User: Which surface does this antibody Fv cover on its target, a Lar family restriction alleviation protein from Enterobacterales?

Target: MRELKACPFCNAQSRIESNRDWHRLVADHDDDCIIKDYEITYSASEGQREYMIEDWNRRAGDEADNLPSK

Starting Fv: VH: EVQLLESGGGVVQPGGSLRLSCAASGFTLNEYSMNWVRQAPGRGLEWVSAIIGRPGNTYYADSVKGRFTISRDNSKNTLYLQMNSLRAEDTAVYYCAKNLYKGIIFLFYNTLAYWGQGTLVTVSS VL: DIVMTQSPLSLPVTPGEPASISCRSSQSLLDIEGDTGLDWYLQKPGQSPQLLIYLASNRASGVPDRFSGSGSGTDFTLKISRVEAEDVGVYYCMQSFGLSSTFGQGTRLEIK

Predicted starting complex, target first:
């Protein structure tokens, strides 16, 4: 089961709001959260919701296998 | 092999425009967050702008908002910086830099693992 | 914006001796996953910047193990255990936390 992680800066719970045209990742960020004013919107094209979930949940430790070779 | 090659720098008068290019190879440009960073002569580094992976959202330092536009052409694997209303304080070497991480992780971590050689922009009358 | 403050700004070092560079942020760079959004870069004379340390303590590929990073929260240190001639240049810390990145002023390391 895949769930949305909280915001890594302010721990706000996150959710996806969607309509026919787009998906938005929304969180009720703390007033001083570094990313509180930024909007994350993907198109409603096939697969884009799943990409949004994957991208939001990706953290620095998870990217070790994508590090470029020397 | 990751490579980034900037071009398009030159000398312009205040109020002028330039478009910088960054040709990327060894990776698919739209899978990563891409950045412009500048360095005025004898000064430190200043982050200028980023474009986020697949969604393509764009972000700017306050000093350039409304004047600079970051964009990309995925079919050419090339990043751009359109610079308008140039001022003397925009004089700098401009670097293209690739985030270490895929996706929108720029929102959390903007580790600049690969840098181009830079292109010089000089704004003088 | 998060302000990054480096000290010292100039660091003359005798070859073979250790060096230490401090970086302080105006707010915590620790996230809820336990990662720290602090990176270190070296710009050697006439070259582009290169990544040395990411997430406070991880050496980038090809970086010699005489370089180490430490710290969390707001106070960070880059150490060079034994300075070599090729280490000269300007060292920058950078917060890599969120949508706008900010660099410290730089520390010029020179051989005296």

Expert: It covers a loop near the N-terminus, a largely hydrophobic stretch running into a strand, and a helical region with charged residues around it. All structures and outcomes here are computed from models of the interface, not measured. Binder residues carry HC or LC, for heavy or light chain, and unprefixed residues are the target's. Numbering is sequential along each chain.

User: What do HC Y101R, LC D31I and LC F97L do together?

Expert: HC Tyr101 rests against Ala60 and Glu63, LC Asp31 grazes Pro8, and LC Phe97 covers Phe9 and Ile34. Predicted binding is about the same, so the start remains the incumbent, the best design so far. HC Arg101 only skims the surface, LC Ile31 makes no lasting contact, and LC Leu97 keeps just Ile34. The contacts don't explain why this thinner packing is tolerated.

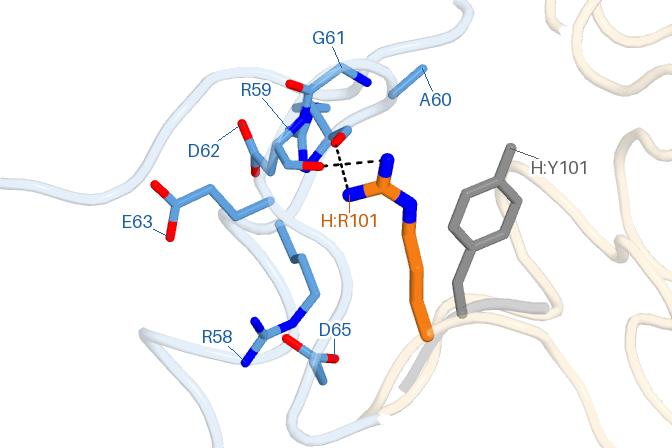
HC Y101R beside Arg58 through Glu63, with the old side chain gray, the new one orange and target residues blue. Dashes in these pictures mark polar contacts in a single prediction; some don't hold up in repeat predictions, and the text doesn't count them.

User: How about HC G56L, HC I104L and HC Y109M?

Expert: HC Gly56 has no stable partner, HC Ile104 touches Ile40, Tyr42, Asp55 and Trp56, and HC Tyr109 meets Arg59 and Ala60. Predicted affinity rises, and this design becomes the incumbent. HC Leu56 still lacks a partner, HC Leu104 keeps Ile40 and Asp55, and HC Met109 keeps Ala60. HC Ile105 now reaches Glu63, which may help, but no single swap can take the credit.

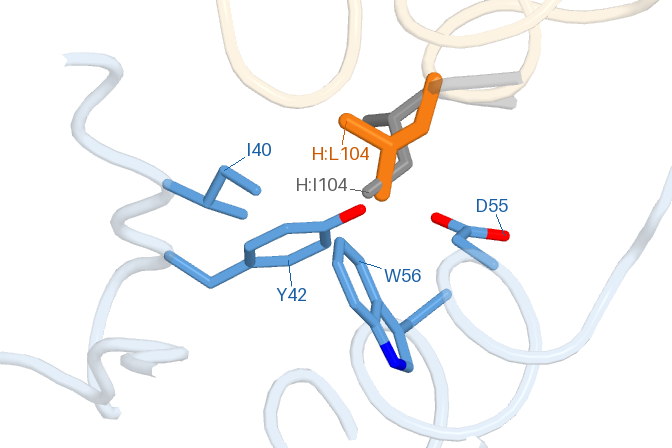
HC I104L among Ile40, Tyr42, Asp55 and Trp56.

User: And LC D35Q?

Expert: LC Asp35 hydrogen-bonds to the Gly61 backbone. Predicted affinity is essentially level, and the swap is not kept. Glutamine only brushes Gly61, suggesting that the bond contributes little.

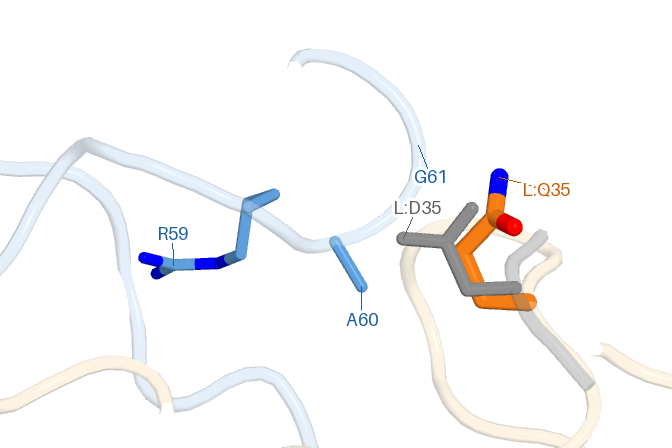
LC D35Q near Arg59, Ala60 and Gly61.

User: What happens with HC Y59F?

Expert: HC Tyr59 lies against Tyr38 and hydrogen-bonds to it. The swap is computed to be favorable and joins the incumbent. Phenylalanine keeps the packing without the hydroxyl, so the ring seems to be the useful part, though the contacts leave the gain itself unexplained.

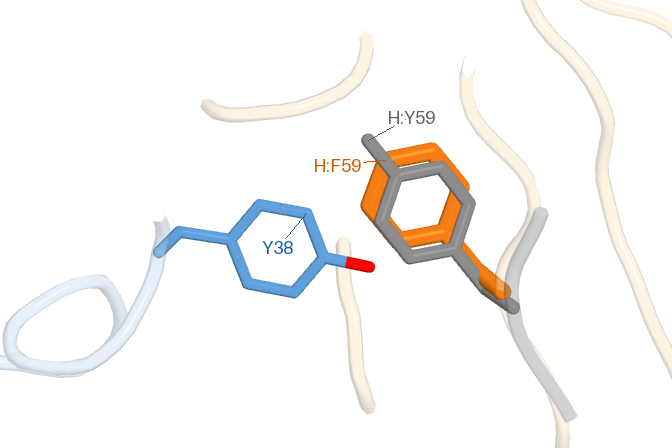
HC Y59F next to Tyr38.

User: What about HC Y101H?

Expert: HC Tyr101 leans on Ala60 and Glu63. Predicted binding is weaker, so the incumbent stands. Histidine finds no consistent contact, and HC Ile105 also lets go of both residues. In this setting, the smaller ring probably leaves that patch poorly covered.

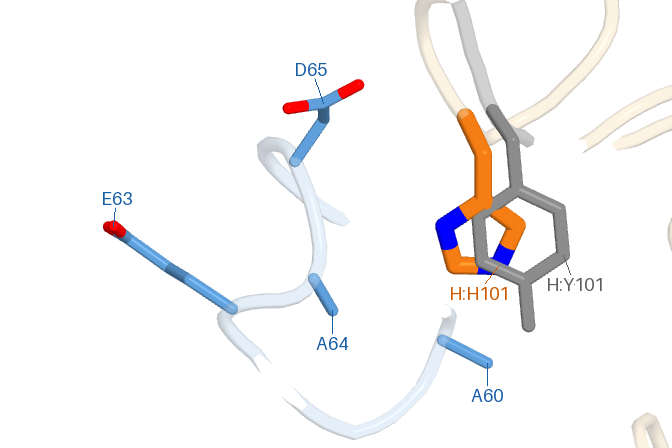
HC Y101H with Ala60, Glu63, Ala64 and Asp65.

User: How do LC I32V, LC L55F and LC L99F fare?

Expert: LC Ile32 touches Pro8 and Asn11 and shares a backbone hydrogen bond with Pro8. LC Leu55 meets Ala60, while LC Leu99 spans Ile34, Ile35 and Tyr38. The design is a large predicted loss and is dropped. LC Val32 keeps the bond and LC Phe55 keeps Ala60, but LC Phe99 loses Ile34, and heavy-chain contacts rearrange. The added rings may be too bulky, although no swap is isolated.

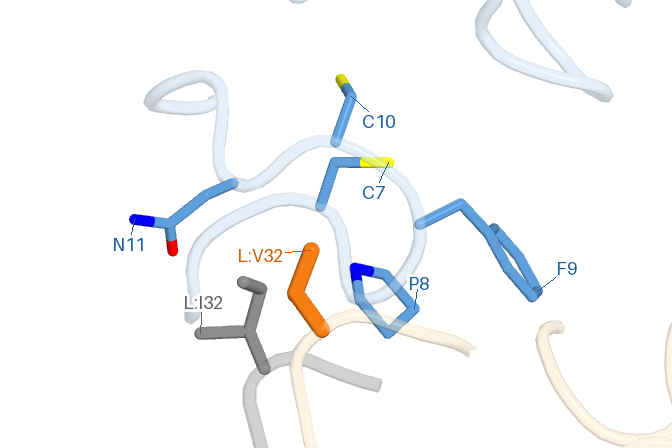
LC I32V beside the loop from Cys7 to Asn11.

User: What does HC F59S do?

Expert: HC Phe59 sits against Tyr38. Predicted affinity falls sharply, and phenylalanine stays. Serine has no lasting hold on the target, which supports the idea that Tyr38 needs a ring beside it.

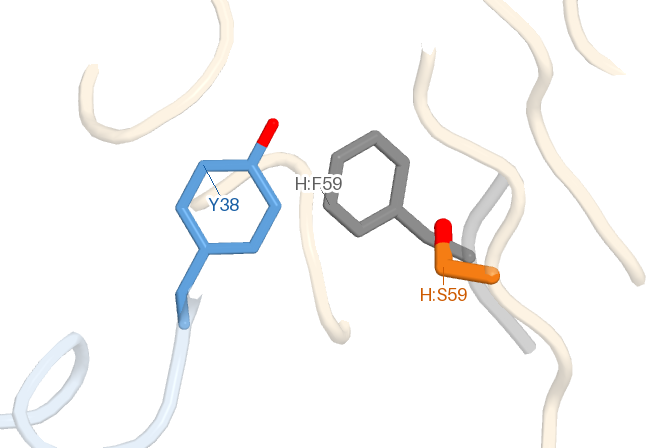
HC F59S next to Tyr38.

User: And HC P55G, HC F59Y and HC Y101H together?

Expert: HC Pro55 touches Tyr42, HC Phe59 touches Tyr38, and HC Tyr101 touches Ala60 and Glu63. Predicted binding is stronger, and all three swaps enter the incumbent. HC Gly55 only grazes the strand, but HC Leu56 now settles on Thr41 and Tyr42, with a backbone hydrogen bond to Thr41. HC Tyr59 keeps Tyr38 and bonds to the Glu39 backbone, while HC His101 holds Ala60 and Glu63.

Glycine may free the loop to lie along the strand. That is an inference, but context evidently matters, since HC Tyr59 and HC His101 each come off worse in the earlier single comparisons.

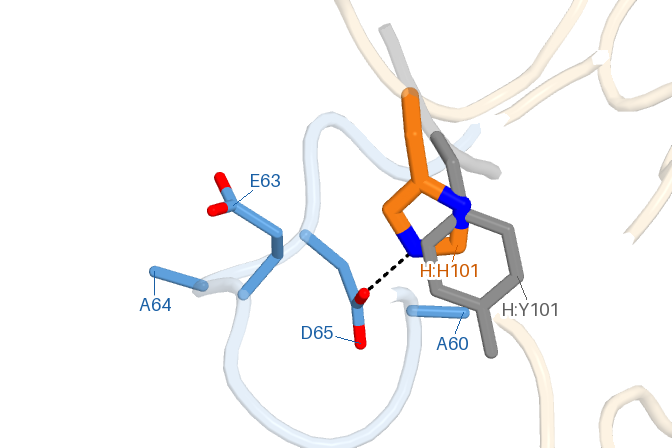
HC Y101H near Ala60, Glu63, Ala64 and Asp65.

User: What follows from HC L104V?

Expert: HC Leu104 nestles among Ile40, Asp55 and Trp56, with a backbone hydrogen bond to Asp55. The swap is computed to be highly unfavorable and is discarded. Valine keeps none of this, probably because it is shorter and branches close to the backbone.

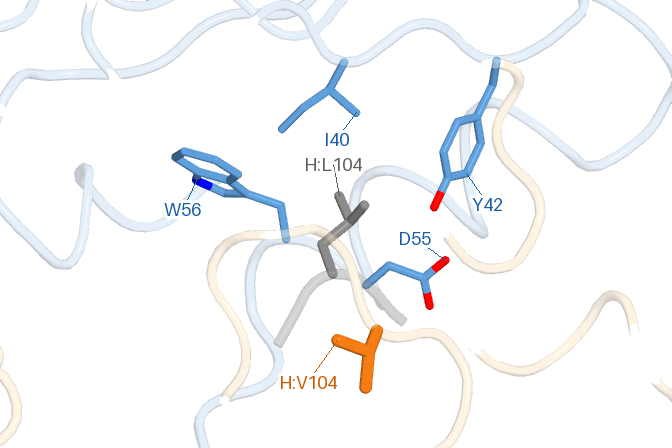
HC L104V among Ile40, Tyr42, Asp55 and Trp56.

User: What about LC I32S, LC G37A and LC F97Y?

Expert: LC Ile32 now covers Pro8 through Asn11, LC Gly37 has no regular target contact, and LC Phe97 meets Phe9 and Ile34. Predicted binding is much weaker, leaving the incumbent in place. LC Ser32 hydrogen-bonds to Pro8 but loses the packing, LC Ala37 stays off the target, and LC Tyr97 retains both partners. Uncovering the loop is a plausible cause, but this design cannot separate the swaps.

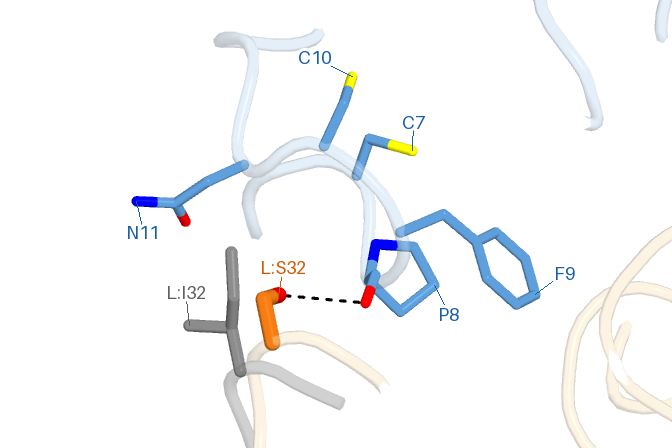
LC I32S beside Cys7 through Asn11.

User: And LC G37A alone?

Expert: LC Gly37 does not engage the target. Predicted affinity falls steeply, so glycine is retained. Alanine makes no contact either, while HC His101 loses Ala60 and HC Leu104 gains Tyr42. Those changes hardly explain the size of the effect; perhaps the added methyl crowds the antibody's own loops.

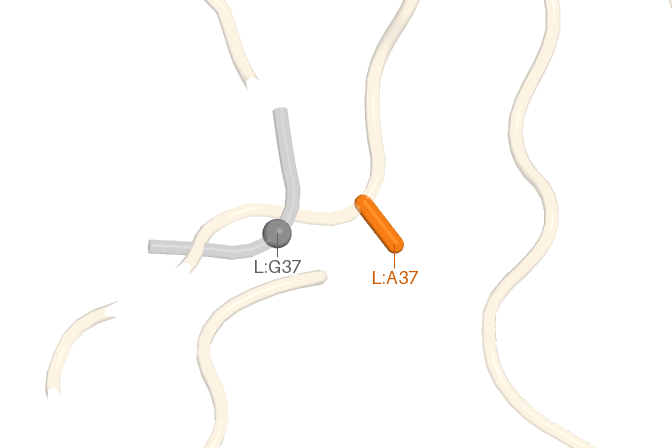
LC G37A, with no target residue near enough to draw.

User: How does HC L104R turn out?

Expert: HC Leu104 occupies the patch formed by Ile40, Asp55 and Trp56. The result is a large predicted loss, and leucine stays. Arginine turns to Arg58 and Arg59 and forms a salt bridge with Glu63. The binder shifts, and HC Leu56 loses its bond to Thr41. The new polar contacts apparently cannot replace leucine's fit.

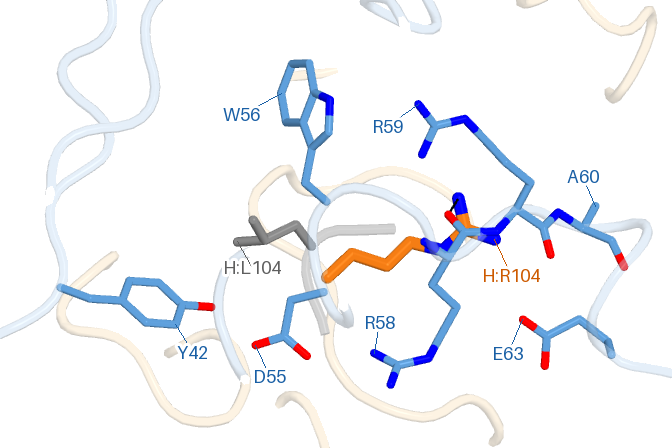
HC L104R with Asp55, Trp56, Arg58, Arg59 and Glu63.

User: What of LC I32S, LC S96G and LC F97Y?

Expert: LC Ile32 lies along the Pro8 loop, LC Ser96 has no settled partner, and LC Phe97 touches Phe9 and Ile34. The combination is computed to be strongly unfavorable and is set aside. LC Ser32 again bonds without packing, LC Gly96 adds no contact, and LC Tyr97 keeps its neighbors. HC Asn57 also slips off Glu39 and Ile40, so lost packing in both chains may contribute.

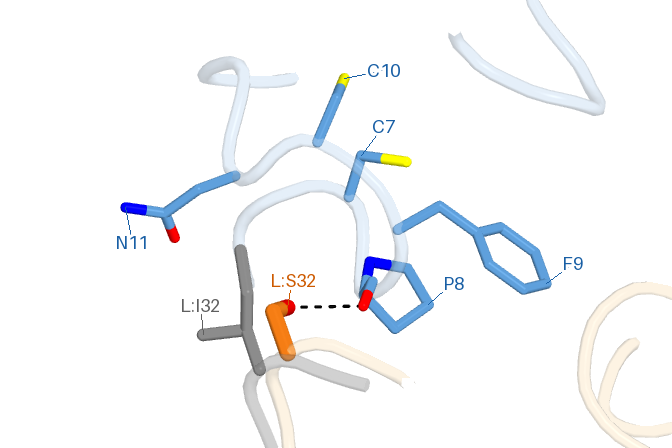
LC I32S near Pro8, Phe9, Cys10 and Asn11.

User: And HC N110G with LC I32S and LC F97Y?

Expert: HC Asn110 makes no persistent contact, while LC Ile32 and LC Phe97 cover the Pro8 loop and Ile34. Predicted binding is far weaker, and the incumbent holds. HC Gly110 remains off the target, and the light-chain swaps behave as before. That recurring pair looks suspect, though each accompanying swap could also matter.

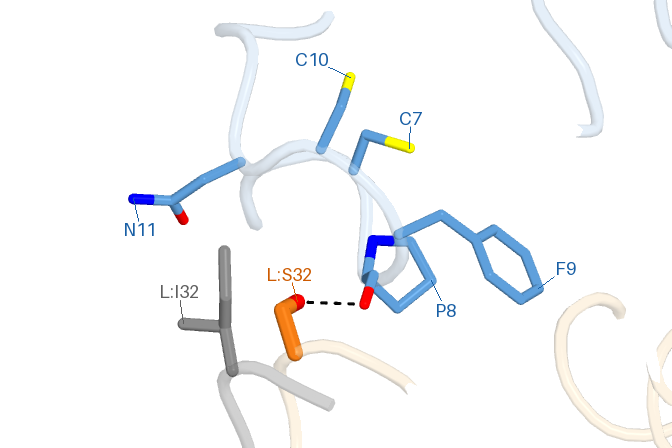
LC I32S at the loop spanning Cys7 to Asn11.

User: What do HC Y59A, HC F108Y and LC D31F do?

Expert: HC Tyr59 engages Tyr38 and Glu39, HC Phe108 sits among Pro8, Phe9, Ile35, Trp56 and Arg59, and LC Asp31 touches Pro8 and Phe9. Predicted affinity falls a long way, so none is kept. The binder moves, HC Ala59 loses contact, and HC Tyr108 merely skims the target, while LC Phe31 keeps both partners. Removing one ring and putting a hydroxyl into a mostly nonpolar site could both be costly.

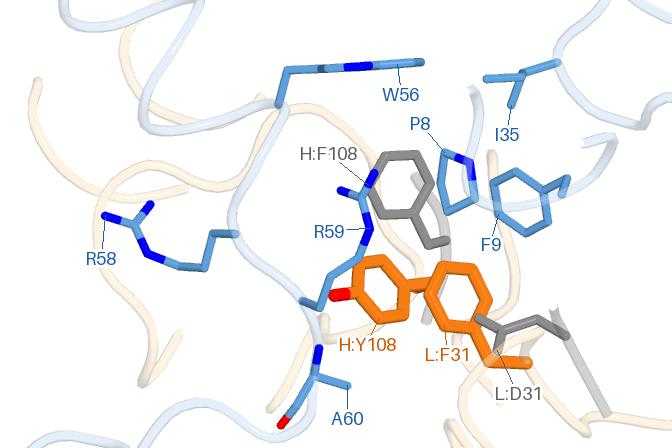
HC F108Y and LC D31F around Pro8, Phe9, Ile35, Trp56 and Arg59.

User: What does LC I32S do by itself?

Expert: LC Ile32 covers Pro8 through Asn11 and bonds to the Pro8 backbone. This is a predicted loss, and isoleucine stays. Serine keeps that bond and adds others to Pro8 and Asn11, but these seem a poor trade for packing. The loss is milder than in the combined designs, implying that their other swaps add to the cost.

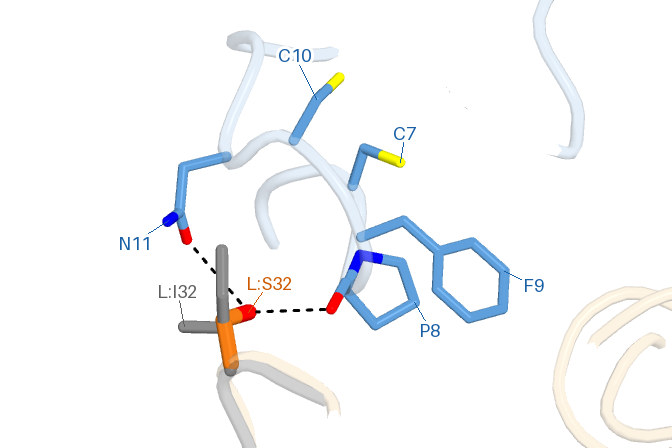
LC I32S alongside Cys7 through Asn11.

User: How about HC K102T?

Expert: HC Lys102 lies against Arg58. The swap is computed to be very unfavorable and is not adopted. Threonine hydrogen-bonds to Arg58 instead of packing, and LC Ile32 loses Phe9 and Cys10. Lysine's long hydrocarbon stem may be what counts, despite the like charges.

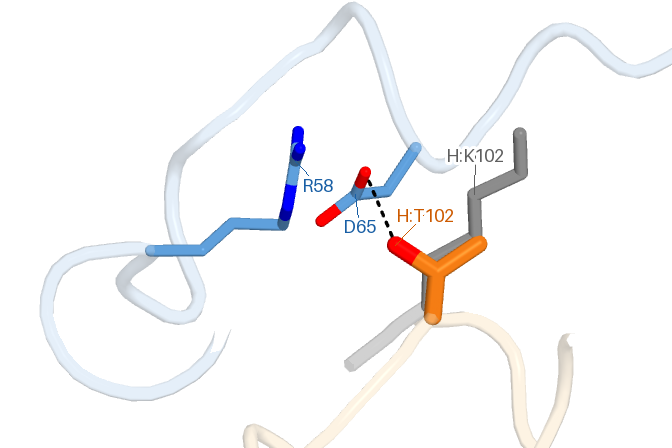
HC K102T near Arg58 and Asp65.

User: Which design is best overall?

Expert: The incumbent, carrying HC P55G, HC G56L, HC Y101H, HC I104L and HC Y109M, with HC Tyr59 restored and the light chain unchanged. Its predicted binding is much stronger than the start's, though confidence in the modelled interface is moderate.

Final Fv: VH: EVQLLESGGGVVQPGGSLRLSCAASGFTLNEYSMNWVRQAPGRGLEWVSAIIGRGLNTYYADSVKGRFTISRDNSKNTLYLQMNSLRAEDTAVYYCAKNLHKGLIFLFMNTLAYWGQGTLVTVSS VL: DIVMTQSPLSLPVTPGEPASISCRSSQSLLDIEGDTGLDWYLQKPGQSPQLLIYLASNRASGVPDRFSGSGSGTDFTLKISRVEAEDVGVYYCMQSFGLSSTFGQGTRLEIK

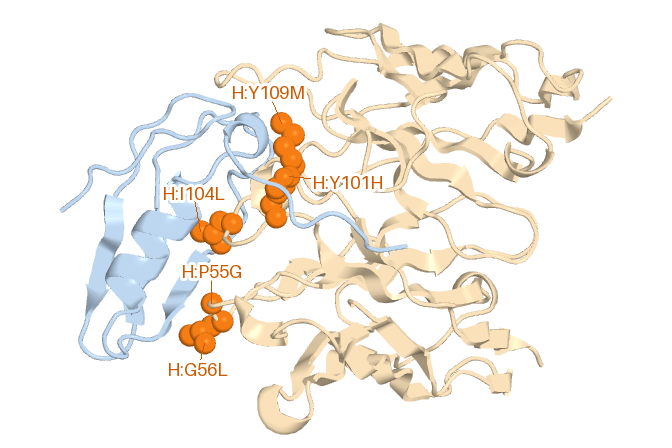
The whole final complex, with the target pale blue, the binder pale orange and side chains that differ from the start as orange spheres.

User: What does this target want from a binder?

Expert: The predictions favor well-fitted hydrophobic packing: leucine at HC 104 against Ile40, Asp55 and Trp56, an aromatic ring at HC 59 against Tyr38, and isoleucine at LC 32 on the Pro8 loop. They also favor the long HC Lys102 beside Arg58 and glycine at LC 37, even without a target contact. On evidence from combined swaps only, they support keeping HC Phe108 between Phe9 and Trp56, and placing HC Gly55 and HC Leu56 along the Thr41 strand. The preferred ring at HC 101 depends on its surroundings.

They argue against shortening the main packing side chains, putting arginine at HC 104, or giving up packing for extra hydrogen bonds.